Substitutions in a nanobody against a VapC family toxin

The target is a type II toxin-antitoxin system VapC family toxin from Bacteroidota: MYLLDTHTLLWYLEENAQLSPKVKKLIEHRICFVHIASFWEIAIKVSIGKLALTYTIDQMIAQLRKEAITILPISEKAIEVVKTLPLHHRDPFDRLLIAEAITQNYILLSIDIQIDPYPVQRIW

The starting nanobody, numbered sequentially along its chain: DVQLVESGGGLVQPGGSLRLSCAASGRTFSDKAFGWFRQAPGKEREFVVAIGYSGYGVDAVSLEGRFTISRDNAKNTVYLQINSLRPEDTAVYYCASSKSRFVSNVQDESRFSYWGQGTLVTVSS

The predicted pose of the binder on its target:
Amino acid sequence: MYLLDTHTLLWYLEENAQLSPKVKKLIEHRICFVHIASFWEIAIKVSIGKLALTYTIDQMIAQLRKEAITILPISEKAIEVVKTLPLHHRDPFDRLLIAEAITQNYILLSIDIQIDPYPVQRIW
Amino acid sequence: DVQLVESGGGLVQPGGSLRLSCAASGRTFSDKAFGWFRQAPGKEREFVVAIGYSGYGVDAVSLEGRFTISRDNAKNTVYLQINSLRPEDTAVYYCASSKSRFVSNVQDESRFSYWGQGTLVTVSS
């Protein structure tokens, strides 16, 4: 089972060419998840002017539902993992995604090679 | 594919208003996002305003809300209303359309796939 990071989510929805063709095929044909923390990150970036959307979070969620992509809540186990997660990656949103992938054995769909020191599989 | 034709440019007085139109052709007008960009003489093209497929609008904060985008899906037309015109608003104004329904980071012109030829707006000094 696969977990999209925030950039992968946005690139998929936008049909952005930066999305790896391999990753696009996985999202279209496999069981994939998006985490609620990605929407929180997006909301913050919009509120501080670092991201400009032409759609709402509700519209994004509706599209993910049509694609059969489930939105995951924050797990208590992942919160415990974050406490001791080595500081190879410092972004709090990405650290939570890494912790969820470790606890649930998700494969992360991410371009970010800084994930590789962690005990999680990354595909790009 | 979308073809875009801007119109409504011209010479205006400072403090005046102007409405630009962007006629779009293509089967999926209502399923696209649109943006307006402008390029002043000797400057890089800059983001003005964008509108999503459902009518959700985003503008450049530096333009102080003087620029309003709207869309009319029945007429396949996007509009740019420019109020309180200033000499620094003199530019060629471009209409742009997305390939996809969803567009983020709209200040980046690479997010838009189809572009019109532009219409010149001149604000007298």

All structures are predicted, and every binding outcome is computed from them, not measured.

The first candidate makes A33Y in CDR1 and F102H in CDR3. The binder's Ala33 rests against target Thr54, and its Phe102 nestles among target Leu13, Glu14, Tyr55, Gln59 and Gln63. My guess from the prediction is that the pair greatly weakens binding. No reliable pose emerges. Tyrosine may crowd Thr54, or polar histidine may fill phenylalanine's place poorly. The starting design remains the running best.

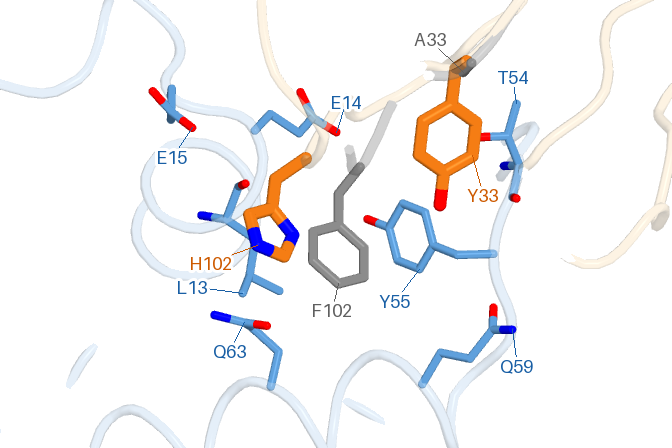
A33Y and F102H, laid onto the earlier pose near target Leu13, Thr54 and Tyr55, with old side chains gray, new ones orange and target residues blue. In every panel, a dashed line is a polar contact in that particular model; the text goes by what most predictions agree on, which may be fewer bonds.

Next come S100R and F102Y, replacing a serine that lies against target Glu14 and Glu15 and the same phenylalanine. The binder is now predicted to bind much less readily. Its placement is uncertain. Arginine could in principle pair with the glutamates, but its bulk, or tyrosine's added hydroxyl, may not fit.

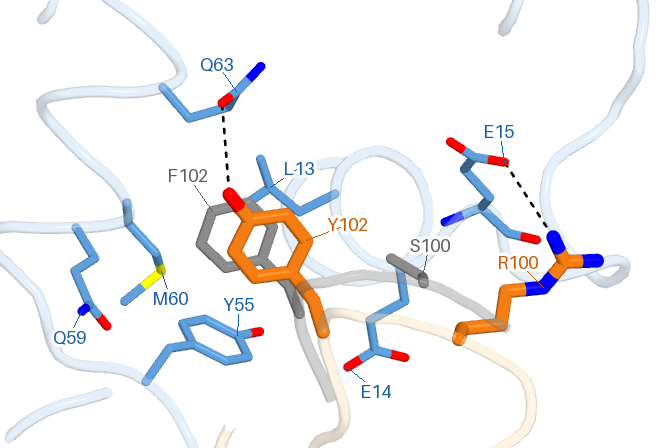
S100R and F102Y near target Leu13, Glu14, Glu15 and Tyr55.

F102L is paired with S104R, which replaces a CDR3 serine hydrogen-bonded to target Glu14. Relative to the running best, this is likely very detrimental to binding. The complex cannot be modelled with confidence. Leucine is hydrophobic but lacks a flat ring, and arginine is probably too long to reproduce serine's close bonding.

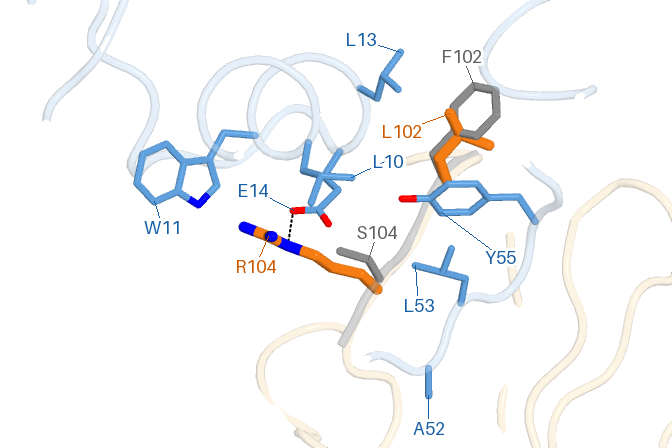
F102L and S104R near target Leu13, Glu14 and Leu53.

S100E changes the serine beside the target's glutamates, and V103T changes a valine whose backbone hydrogen-bonds to target Thr54. The combination is likely a setback. It yields no trustworthy pose. Placing a negative charge beside Glu14 and Glu15 is a plausible cause, though threonine's polarity may also matter.

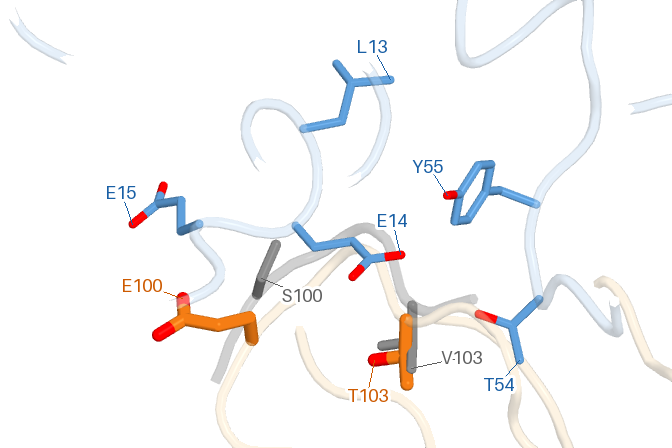
S100E and V103T near target Glu14, Glu15 and Thr54.

Y56V replaces a CDR2 tyrosine lying across target Thr54, Tyr55 and Thr56, while N105Q lengthens a CDR3 residue whose backbone bonds to that of target Ala52. My guess from the prediction is that these strengthen binding. Val56 keeps the Thr54 contact, and Gln105 only grazes Ala52. These sparser contacts do not explain the gain. The candidate becomes the running best, carrying both substitutions forward.

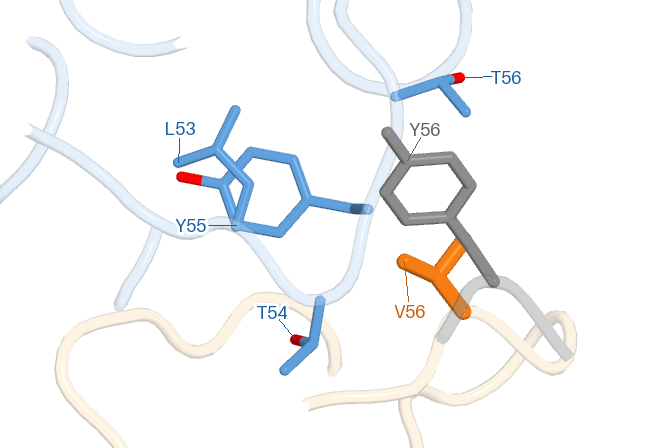
Y56V near target Thr54, Tyr55 and Thr56.

Y53P replaces a CDR2 tyrosine resting on target Gln59, and V103A trims the valine bonded to target Thr54. The binder is now expected to bind far less readily. No dependable pose is found. Proline removes the ring and restricts the backbone, which could distort CDR2.

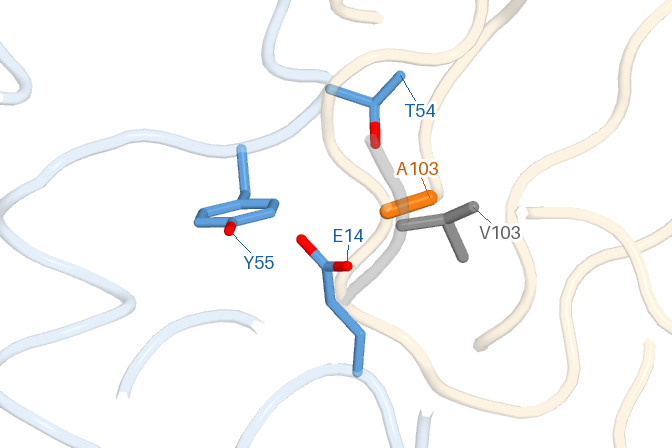
V103A near target Glu14, Thr54 and Tyr55.

The next candidate again has V103A, now with Y53F, which takes only the hydroxyl from the tyrosine against Gln59. Relative to the running best, this is likely detrimental to binding. Phe53 still meets Gln59, Ala103 keeps its backbone bonds, and binder Val106 gains contact with target Thr54, so the contacts leave the loss unexplained. The previous candidate differs only at position 53, however, so the predictions prefer phenylalanine to proline there.

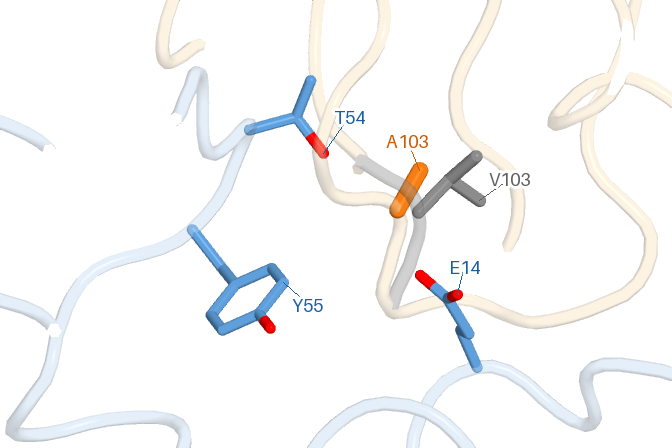
V103A beside target Glu14, Thr54 and Tyr55.

E109P and S113A change CDR3 residues that have no consistent contact with the target. The pair is likely an improvement. Neither new residue engages the target, but binder Val106 now rests on target Thr54. The effect is presumably indirect, perhaps because proline steadies the loop in a suitable shape. Both substitutions enter the running best.

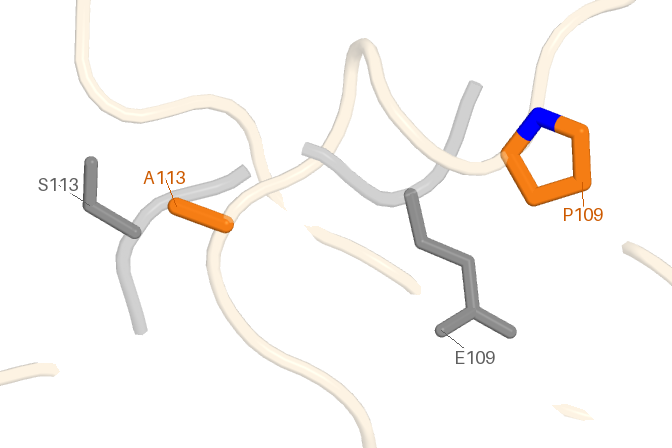
E109P and S113A, with no target residue near enough to draw.

S100G removes a side chain that now bonds to the backbone of target Glu14 and touches Glu15, and F102N replaces the ring between target Leu13 and Tyr55. My guess from the prediction is that this sharply weakens binding. The pose is unresolved. Small, polar asparagine probably cannot fill the ring's space, and glycine may loosen the loop.

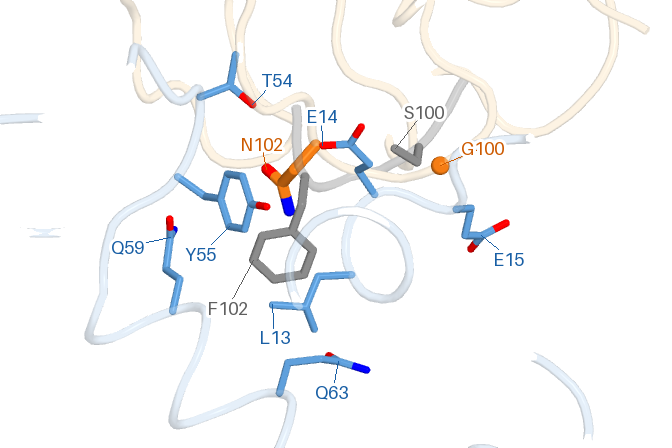
S100G and F102N near target Leu13, Glu14, Glu15 and Tyr55.

G52S adds a side chain in CDR2 where glycine just brushes target Thr54. Q105D replaces a glutamine that, in the running best, bonds to the backbone of target Lys50 and Ala52 and lies against Leu51. The binder is now predicted to bind much less readily. There is no convincing pose. Aspartate is shorter and cannot donate side-chain hydrogen bonds to backbone carbonyls, while serine may crowd glycine's spot.

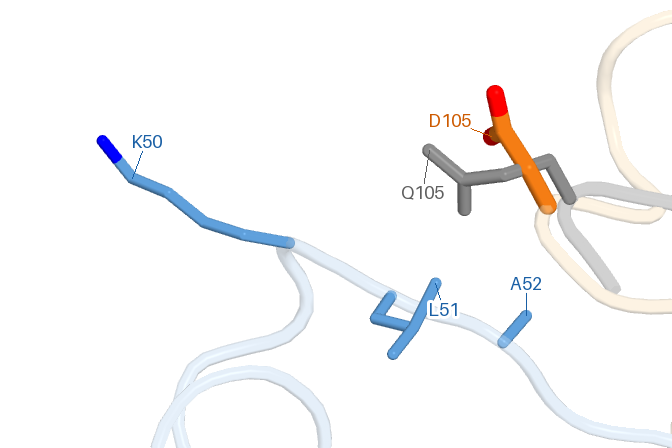
Q105D near target Lys50, Leu51 and Ala52.

V103A returns with Q105N, shortening the residues that bond to target Thr54 and to the Lys50–Ala52 loop. Relative to the running best, this is likely detrimental to binding. The backbone pairings survive, but Asn105 loses Lys50 and Leu51. Binder Phe102 also leaves target Glu14, and Ser100 shifts its bond from Glu14 to Leu13. Glutamine's reach appears useful, although V103A may share the responsibility.

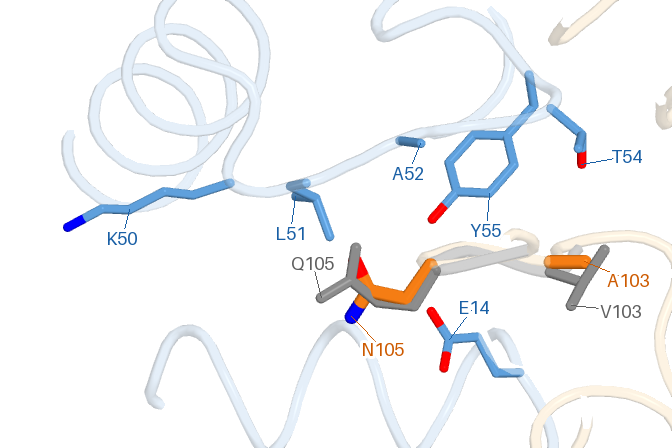
V103A and Q105N near target Lys50, Leu51, Ala52 and Thr54.

V103L enlarges the valine paired with target Thr54, and S104K replaces the serine that bonds to target Glu14 and now touches Leu53. This is likely a major setback. The model settles on no clear pose. As with arginine earlier, a long side chain at 104 may lack room despite its complementary charge, though leucine could contribute too.

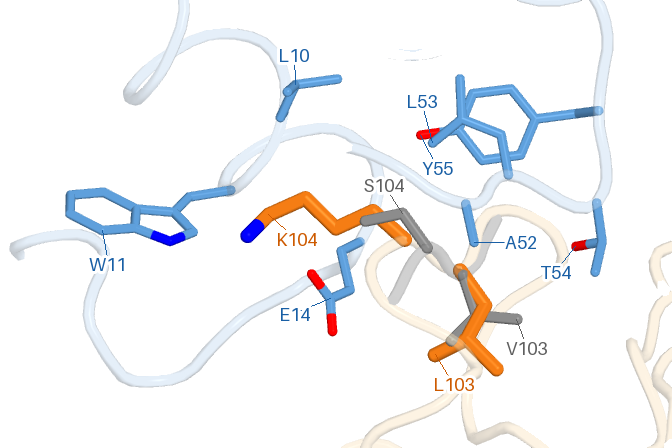
V103L and S104K near target Glu14, Leu53 and Thr54.

Y53T and F102Q replace two aromatic residues that both touch target Gln59, the latter also reaching Leu13 and Tyr55. My guess from the prediction is that binding weakens greatly. Placement is again unreliable. Polar side chains probably cannot supply the broad packing surfaces of the rings.

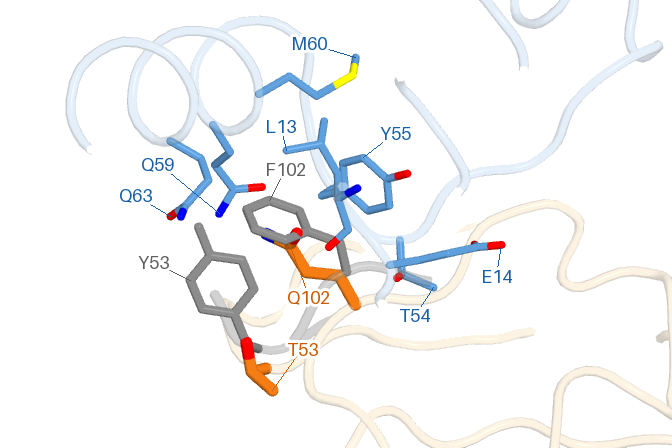
Y53T and F102Q near target Leu13, Tyr55, Gln59 and Gln63.

Y53A removes the ring against target Gln59, and S54T adds a methyl to the CDR2 serine hydrogen-bonded to that same glutamine. The binder is now expected to bind less readily. Its Thr54 keeps the bond and adds packing against Gln59, but Ala53 has no lasting contact. The missing ring may cost more than the methyl returns.

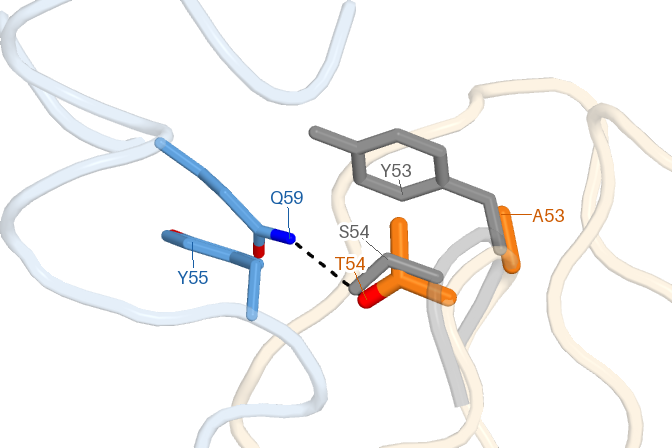
Y53A and S54T near target Tyr55 and Gln59.

S54D puts a charge at the serine bonded to target Gln59, and V56I enlarges a valine now touching target Thr54 and Tyr55. Relative to the running best, this is likely detrimental to binding. Both positions keep their partners, but binder Val106 loses target Thr54 and Ser100 switches from Glu14 to Leu13. A small shift in how the binder sits may be responsible.

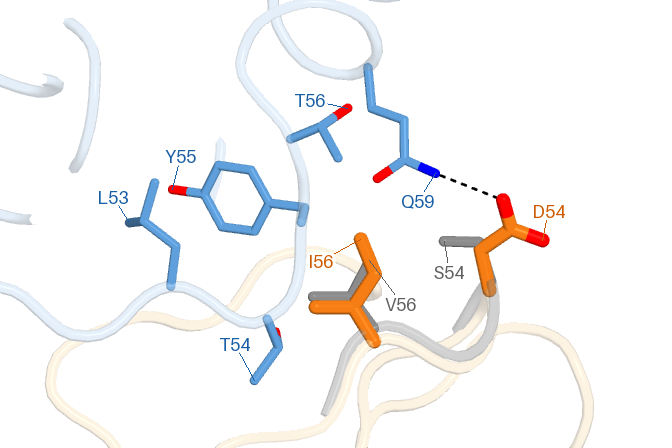
S54D and V56I near target Thr54, Tyr55 and Gln59.

A33L enlarges an alanine that now only skims target Thr54, and Y53W enlarges the ring on target Gln59. The pair is likely a large setback. Both new residues pack against those partners, yet binder Val56 loses Tyr55, and Ser100 loses Glu14 and Glu15. The added bulk may push neighboring parts of the interface apart.

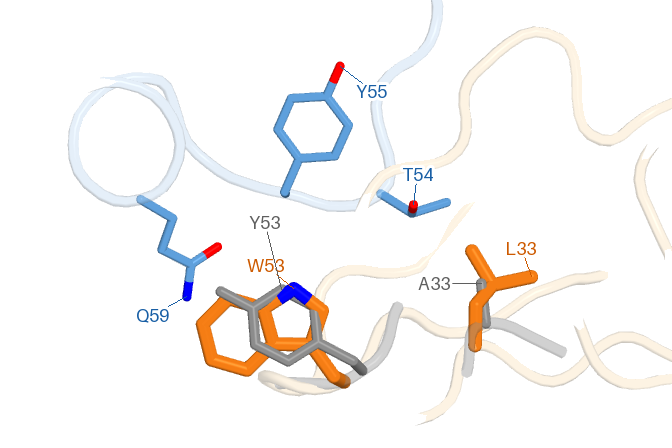
A33L and Y53W near target Thr54, Tyr55 and Gln59.

A33V gives that alanine a compact branch, and V106P replaces the CDR3 valine resting on target Thr54. My guess from the prediction is that these strengthen binding. Val33 packs against Thr54, and Pro106 against both Ala52 and Thr54, although binder Ser100 loses Glu15 and Ser104 loses Leu53. Valine may fill a small gap while proline firms up the loop. Both are kept in the running best.

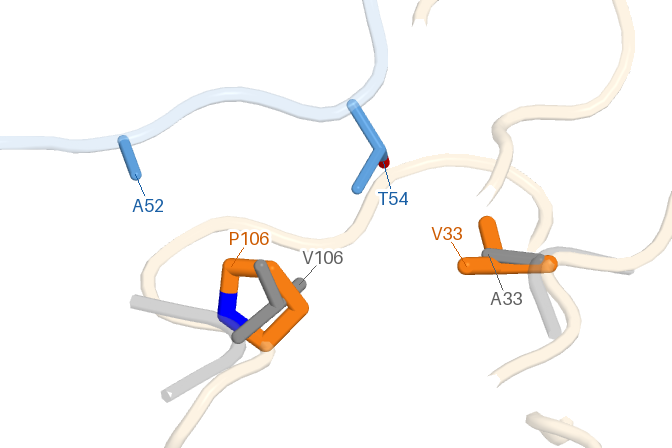
A33V and V106P near target Ala52 and Thr54.

This candidate is the best overall, with predicted binding far better than the start and a confidently modelled interface. It carries A33V, Y56V, N105Q, V106P, E109P and S113A, introduced in pairs, so none can take individual credit.

Its sequence is: DVQLVESGGGLVQPGGSLRLSCAASGRTFSDKVFGWFRQAPGKEREFVVAIGYSGVGVDAVSLEGRFTISRDNAKNTVYLQINSLRPEDTAVYYCASSKSRFVSQPQDPSRFAYWGQGTLVTVSS

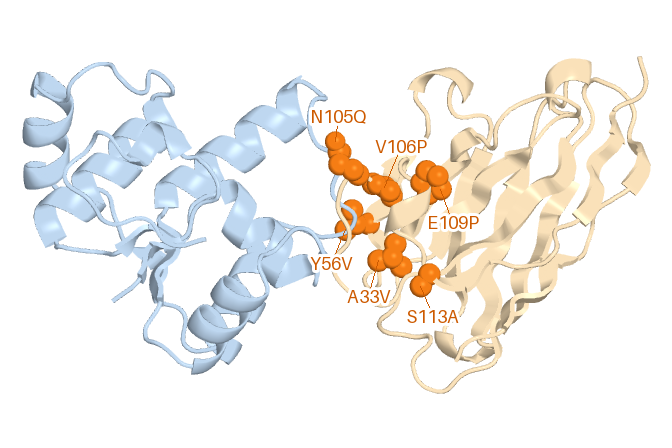
The whole final complex, with the target pale blue, the binder pale orange and side chains that differ from the start as orange spheres.

The predictions favor a binder that follows the target's Lys50–Thr56 loop closely. Binder Val103 and Gln105 make backbone bonds to target Thr54 and Ala52, with glutamine also reaching Lys50 and Leu51. Compact hydrophobic residues suit the surrounding positions: valine at 33, 56 and 58, and proline at 106. Away from the target, Pro109 with Ala113 may help shape CDR3.

On the neighboring helices, the predictions favor binder Phe102 among target Leu13, Glu14, Tyr55, Gln59 and Gln63, Tyr53 and Ser54 against Gln59, and a small hydrogen-bonding serine at 104 for Glu14. Binder Arg101 sits near the like-charged target Lys66, but no substitution tests it. Within the limits of paired changes, the predictions argue against replacing Phe102, Tyr53 or Val103, adding large side chains at 33, shortening Gln105, or putting charged residues at 100 and 104, even positive ones that seem to match the target's glutamates.